# Side-chain swaps in a nanobody against the tcpP carrier domain

The nanobody covers a surface of short helices and connecting loops, where aliphatic side chains and exposed backbone lie between an acidic stretch and an arginine. This surface belongs to the carrier domain of tcpP, a nonribosomal peptide synthetase from Claviceps purpurea. Nothing here is measured in a laboratory: all structures are predicted, and each effect is judged by a model's score for the interface.

Target sequence: DHTELVVSQVWREVIGLDEEIALSIDDDFLAIGGNSLRQIAAAQKICSKLGCRVPLSLFITSRSIRSLAASVKKHL

Starting nanobody: QVQLVQSGGGLVQAGGSLRLSCAASVRGARILRMGWYRQAPGKQRELVADITRRGTTQYADSGKGRFTISRDNAKNTVYLQMNRLKPEDTAVYYCHAVFYSRRIRQAWGQGTQVTVSS

The predicted pose of the binder on its target:
């Protein structure tokens, strides 16, 4: 869905993935090379693109695109 | 397959500078991002800085303005220039790489001690 697409696009950008590398919606942000600074950057970009205010704690506890998108939708 | 070999580090007086180096030996993989973490005794390992393959950098607040990360594409090597060092910068510094080889993986260097005396 739209939220999953936005999360996926932002994660690719902040992690630095090339376009040809497949990213699963069940991949763990930290396992695919994320870190605390890039997680904060991702949260800011996702909220900007979706027009929402979501606490950073939600980004820490929702470790996949699928789970984060589901949690973000609850705050829209 | 990625192996990371660090060099640099050591003992320096407060206000001094050090440059850390980390050379990647790459086989069947593409490095996406490299960076540095540090861990002081009794503390969690924390990110210091990283740099993507395309050159985009990020810095933790603790070293911002004093530390510069850079890379040499020809040598698959990343550097951390640390200026105006403080005793609070004392830690073991670890090189880190995110790479793609059939799937996204991570590699760590062996660690190097940086000690800043007052």
């Amino acid at each position: 869905d739209h939220t999953e697409l936005v999360v996926s696009q932002v994660w690719r950008e902040v992690i630095g993935l090339d376009e040809e590398i497949a990213l699963s919606i069940d991949d763990d942000f930290l396992a695919i090379g994320g870190n605390s600074l890039r997680q904060i950057a991702a949260a800011q970009k996702i909220c900007s693109k979706l027009g929402c205010r979501v606490p950073l704690s939600l980004f820490i506890t929702s470790r996949s695109i699928r789970s984060l998108a589901a949690s973000v939708k609850k705050h829209l | 397959q990625v192996q990371l070999v660090q060099s640099g580090g050591g003992l320096v007086q407060a206000g001094g500078s050090l440059r850390l180096s980390c050379a990647a030996s790459v086989r069947g993989a593409r490095i996406l991002r490299m960076g540095w973490y540090r861990q002081a005794p009794g503390k969690q390992r924390e990110l210091v800085a990283d740099i993507t393959r395309r050159g985009t950098t990020q810095y933790a607040d603790s070293g911002k303005g004093r530390f510069t990360i850079s890379r040499d594409n020809a040598k698959n090597t990343v550097y951390l220039q640390m200026n105006r060092l403080k005793p609070e910068d004392t830690a073991v510094y670890y090189c880190h790489a995110v790479f793609y080889s059939r799937r996204i993986r991570q590699a760590w260097g062996q660690g190097t001690q940086v000690t800043v005396s007052s």

Numbering is sequential along each chain and follows no antibody scheme. Each mutant is built on, and compared with, the best design so far, called the incumbent.

## V98W

The CDR3 swap V98W is inferior to the starting design by the score. The binder's V98 rests against target G33, whereas the tryptophan mutant has no reliable pose. A glycine can leave room for a neighboring ring, but in this background the extra bulk may be hard to accommodate.

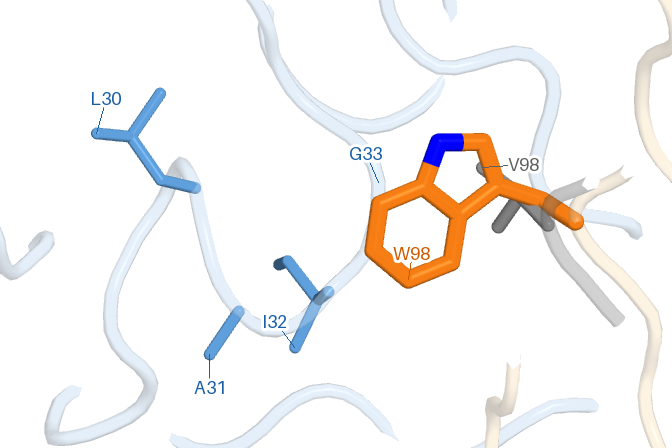
V98W near target L30, A31, I32 and G33, with the old side chain gray, the new one orange and target residues blue. These views use one predicted model apiece and draw its polar contacts as dashes; some don't hold up in repeat predictions, and the text doesn't count them.

## R30P/Q106Y

R30P/Q106Y, in CDR1 and CDR3, also scores as inferior. In the incumbent, binder R30 forms salt bridges with target D18 and E20, and binder Q106 hydrogen-bonds to the backbone of target L30 and A31. Proline removes a charge and restricts the loop, while tyrosine replaces a flexible amide with a ring. The mutant cannot be placed with confidence, and neither swap can be singled out.

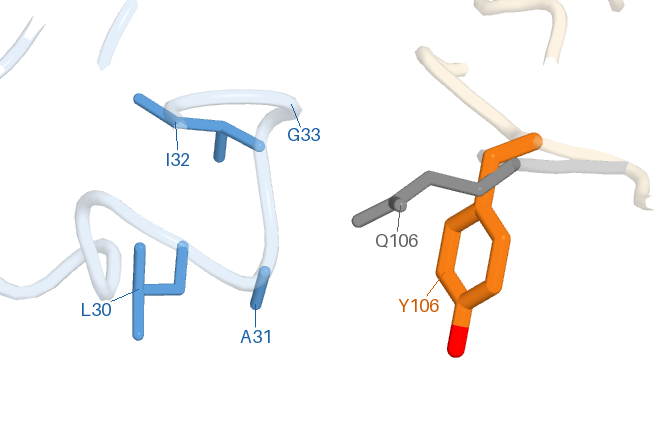
Q106Y, laid onto the earlier design's pose, beside target L30, A31, I32 and G33.

## R53Q

R53Q in CDR2 leaves the score about level. Binder R53 pairs with target D18, a salt bridge that neutral glutamine cannot make. The bridge therefore appears dispensable, although the mutant's pose is too uncertain to show whether anything compensates. The starting design remains the incumbent.

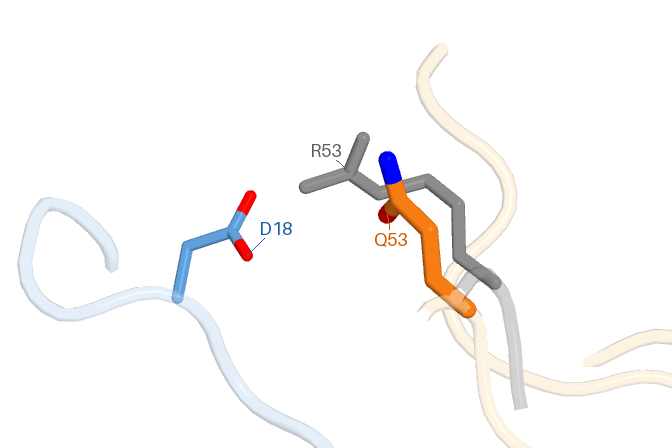
R53Q beside target D18.

## Q106W

By the score, Q106W is inferior. Tryptophan replaces the binder amide that hydrogen-bonds to the backbone of target L30 and A31, and no dependable pose results. Loss of those bonds or crowding by the indole could account for the decline.

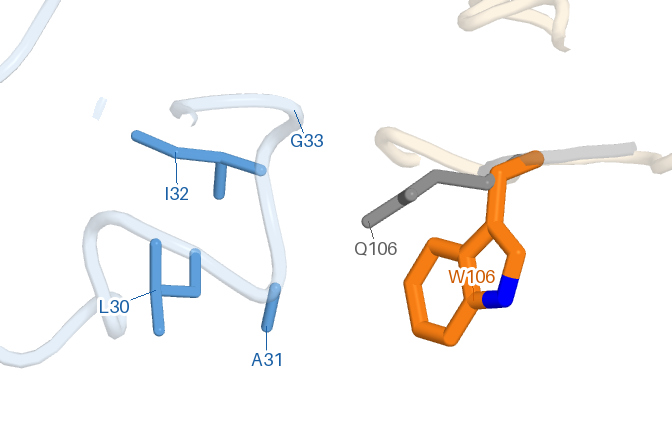
Q106W, overlaid on the earlier design's pose, near target L30, A31, I32 and G33.

## D50W/R54K

The CDR2 mutant D50W/R54K is inferior to the incumbent. Binder D50 hydrogen-bonds to target N35 and forms a salt bridge with target R38, while binder R54 only grazes target D18. Replacing the carboxylate with an indole is the more drastic change and the likelier cause, but the swaps are not separated and the pose is unresolved.

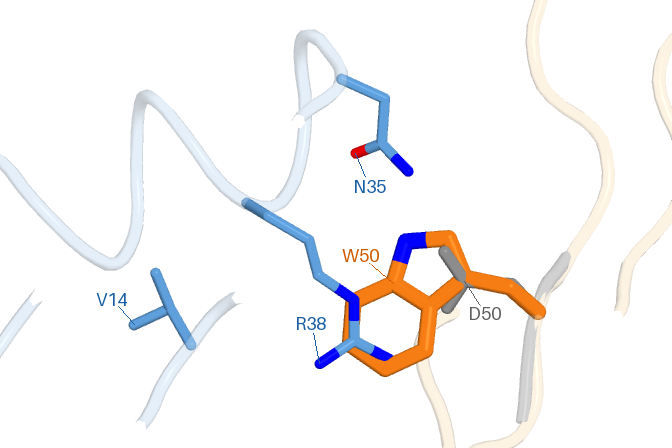
D50W, placed on the earlier design's pose, with target V14, N35 and R38.

## L32Y/V98W

L32Y/V98W, in CDR1 and CDR3, is superior by the score and becomes the incumbent. Binder L32 touches only target I21. The tyrosine lies against target I15, L17 and I21 and hydrogen-bonds to the backbone of target I32. Binder W98 extends the valine's contact with target G33 to A31 and I32.

Elsewhere, binder Q58 gains a hydrogen bond to target R38, binder D50 loses its bond to target N35, and framework L47 leaves target N35 and L37. Because V98W alone is inferior, the gain depends on the tyrosine, which plausibly seats the binder so that the indole fits. L32Y is not tested alone, so the contribution of W98 remains open.

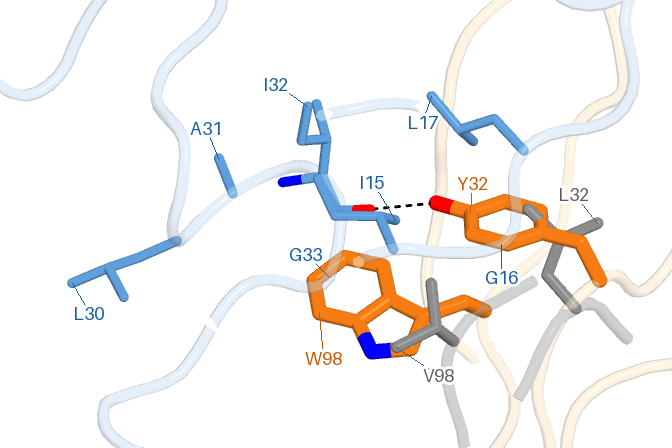
L32Y/V98W against target I15, G16, L17, L30, A31, I32 and G33.

## R33F

R33F in CDR1 is far inferior by the score. Binder R33 hydrogen-bonds to the backbone of target V14 and I15 and lies against target R38, despite their shared positive charge. Phenylalanine removes that repulsion but has no side-chain hydrogen-bond donor, and the mutant lacks a credible pose. The backbone bonds seem to outweigh the charge penalty.

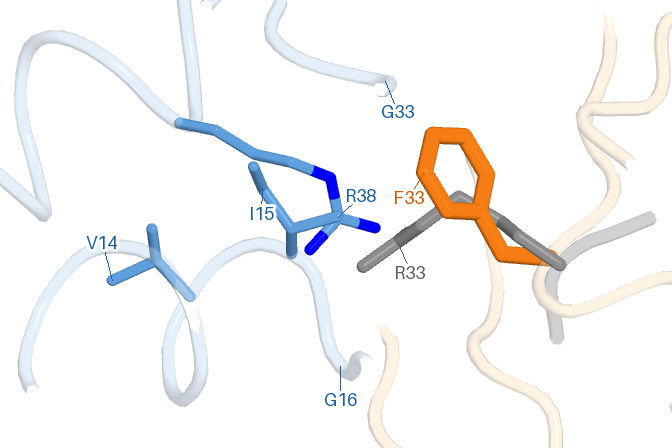
R33F among target V14, I15, G16, G33 and R38.

## R33E

Reversing the charge with R33E gives a mutant that scores as inferior. Glutamate could in principle pair with target R38, but it cannot donate hydrogen bonds to the carbonyls of target V14 and I15. No firm pose emerges, and the result again suggests that this position needs a donor.

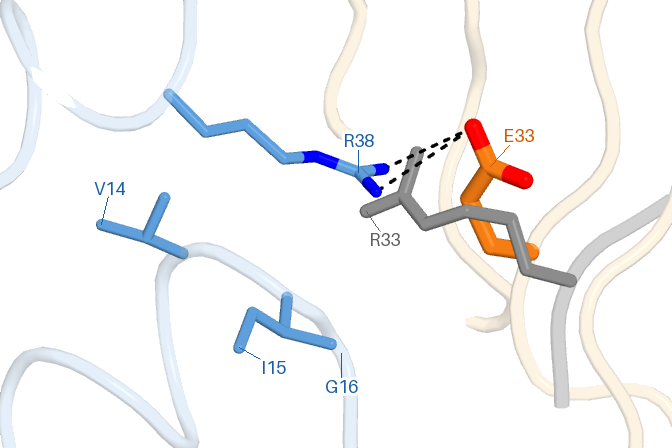
R33E near target V14, I15, G16 and R38.

## R30K

R30K is roughly equivalent to the incumbent by the score. Binder R30 bridges both D18 and E20 of the target, whereas lysine contacts and pairs with E20 only. The second salt bridge apparently adds little, and the swap is not carried forward.

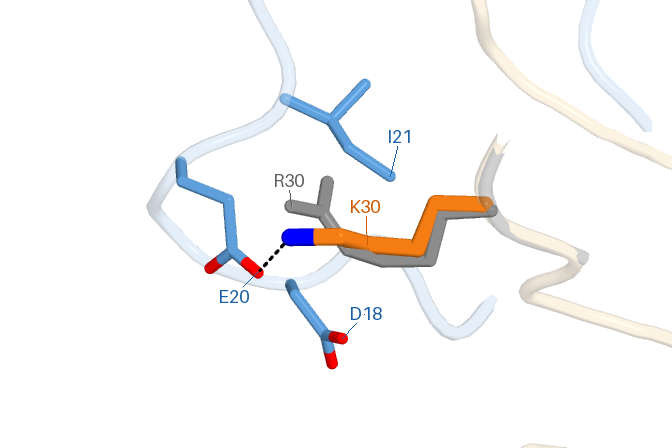
R30K beside target D18, E20 and I21.

## R30F

The score is also essentially unchanged for R30F. Both salt bridges disappear, and the ring instead lies on target D18 and I21. Binder Y100 gains contact with target A22, while binder Q58 loses its packing against target R38. Nonpolar contact may offset the lost charge pairs, or this position may simply matter little. The incumbent keeps its arginine.

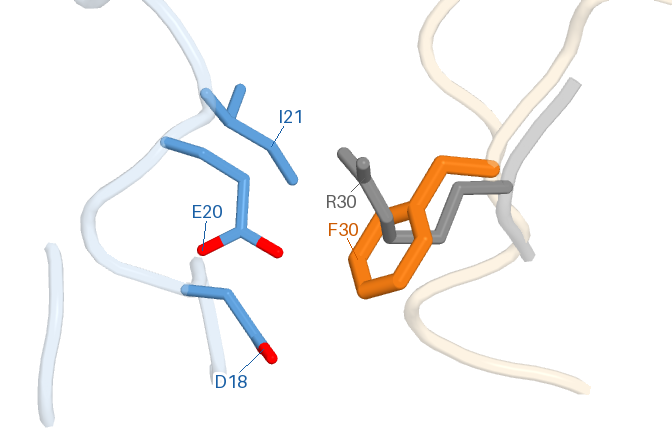
R30F with target D18, E20 and I21.

## Y32N

Y32N is markedly inferior by the score. Binder Y32 both covers target I15, L17 and I21 and reaches the backbone of target I32. Asparagine can form hydrogen bonds, but it is probably too short and too polar for either role, and the model finds no convincing pose.

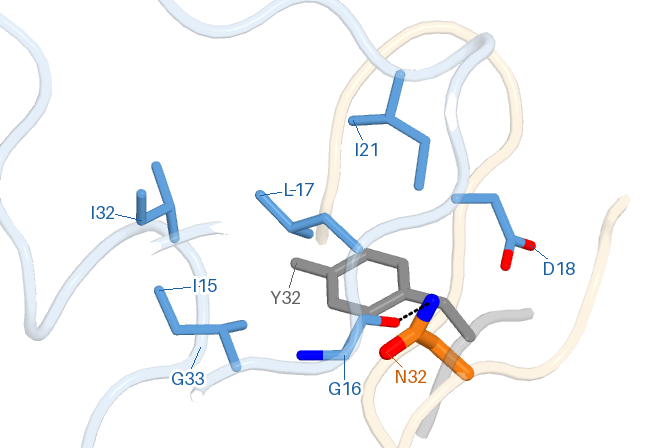
Y32N near target I15, L17, I21 and I32.

## I104H

The CDR3 swap I104H is far superior by the score and is carried forward. Binder I104 makes only nonpolar contacts, with target I21 and I32. Histidine keeps the I32 contact, exchanges I21 for L17 and adds a hydrogen bond to the backbone of target A22. Binder R30 also settles against target E20 and I21, and binder R33 against target G33. As with the binder's Y32, a ring that both packs and hydrogen-bonds seems to suit a hydrophobic patch bordered by exposed backbone.

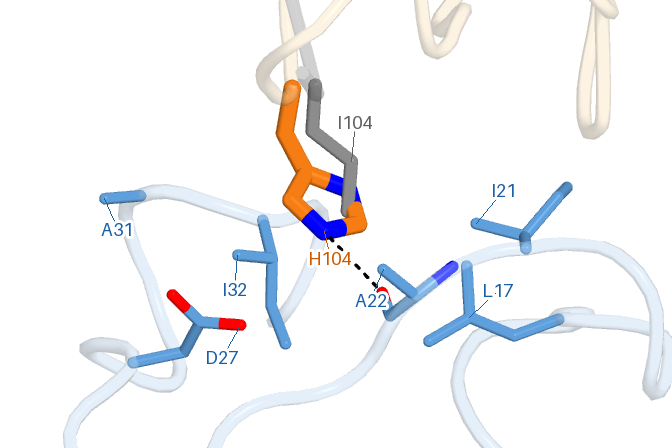
I104H among target L17, I21, A22, D27, A31 and I32.

## Q58D

Q58D in CDR2 scores as superior and yields a new incumbent. Binder Q58 lies against target L37 and R38 and hydrogen-bonds to the latter. Aspartate trades these contacts for a salt bridge with R38, joining binder D50 at that residue. Binder R33 meanwhile shifts from target G33 toward the backbone of target V14. The second carboxylate probably complements R38 better than the amide does, and may also ease its repulsion with the binder's R33.

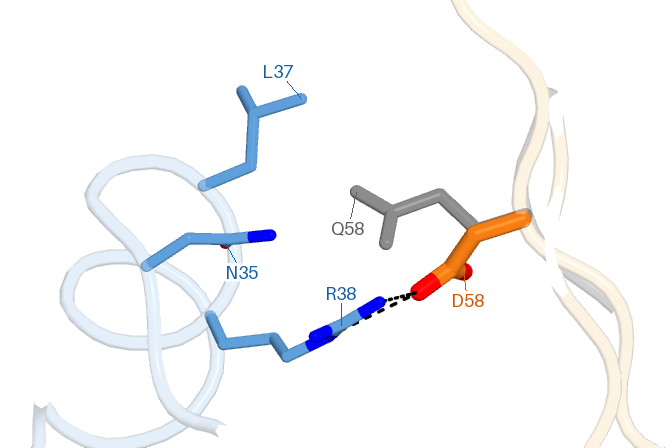
Q58D beside target N35, L37 and R38.

## Y32F

By the score, Y32F is far inferior. The binder's ring still covers target I15, L17 and I21 and now touches G16, but it loses both the packing and the backbone hydrogen bond at target I32. Binder H104 also moves from target L17 to I21. Since the swap removes only a hydroxyl, that group's hydrogen bond is the likely source of the difference. Together with Y32N, this suggests that neither a ring nor a polar group suffices alone.

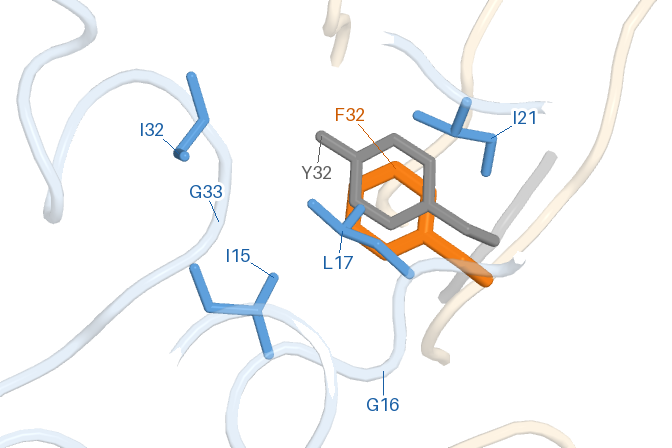
Y32F against target I15, G16, L17, I21, I32 and G33.

## R33E with H104 and D58 present

In this background, R33E is far inferior by the score. The binder again gives up its donor to the backbone of target V14 and I15, and its position on the target is uncertain. With binder D50 and D58 already paired with target R38, a third acid may add repulsion rather than a useful charge pair.

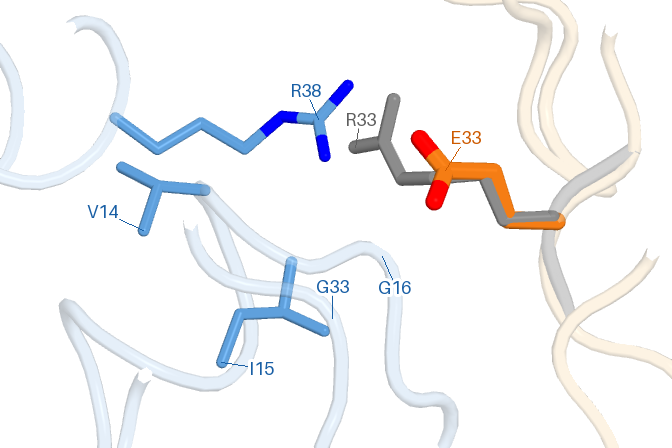
R33E, superimposed on the earlier design's pose, with target V14, I15, G16, G33 and R38.

## Y100R

Y100R in CDR3 gives a score far inferior to the incumbent's. Binder Y100 rests on target I21 and A22, while arginine keeps only the I21 contact and forms no salt bridge. A flexible, charged chain is presumably a poor cover for this nonpolar spot, although one lost contact does not fully explain so large a drop.

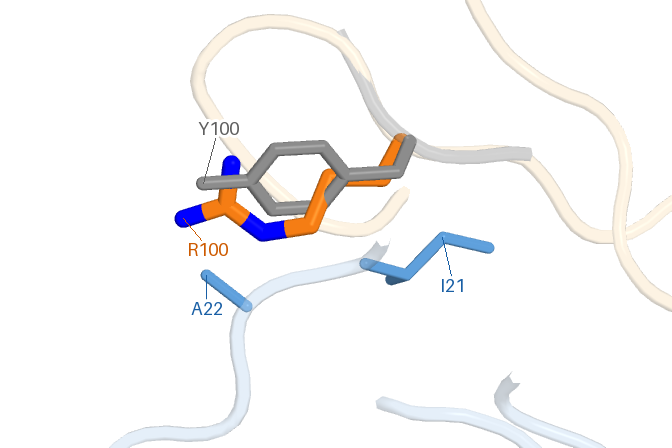
Y100R beside target I21 and A22.

## Final design

The best design carries L32Y/Q58D/V98W/I104H and is far superior to the start by the score. Its predicted interface is moderately confident, and whether it actually binds is unknown.

Final nanobody: QVQLVQSGGGLVQAGGSLRLSCAASVRGARIYRMGWYRQAPGKQRELVADITRRGTTDYADSGKGRFTISRDNAKNTVYLQMNRLKPEDTAVYYCHAWFYSRRHRQAWGQGTQVTVSS

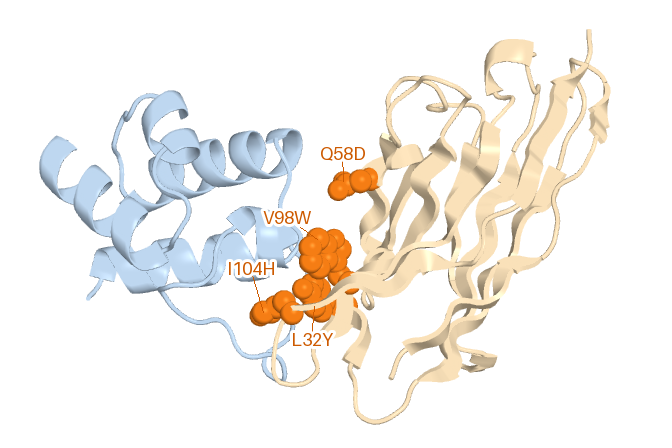
The whole final complex, with the target pale blue, the binder pale orange and the side chains that differ from the start as orange spheres.

## What the target wants from a binder

The predictions favor rings that cover the target's hydrophobic I15, L17, I21 and I32 while hydrogen-bonding to nearby backbone. On the binder, these are tyrosine at 32, reaching target I32, and histidine at 104, reaching target A22. Binder Y100 extends the cover over target I21 and A22. W98 lies over target A31, I32 and G33, but has support only in combination with Y32.

Around target R38, the predictions favor aspartates at binder positions 50 and 58, with the clearer evidence for 58. Binder position 33 is best left as arginine, a donor to the backbone of target V14 and I15, despite the like charge nearby. Salt bridges to target D18 and E20 appear less important, since binder position 30 tolerates lysine or phenylalanine and position 53 tolerates glutamine.

The swaps to avoid, according to the predictions, are those that remove the ring or hydroxyl of binder Y32, put an acid or phenylalanine at 33, or put arginine at 100. In the starting background, tryptophan at 106, or at 98 on its own, is also disfavored.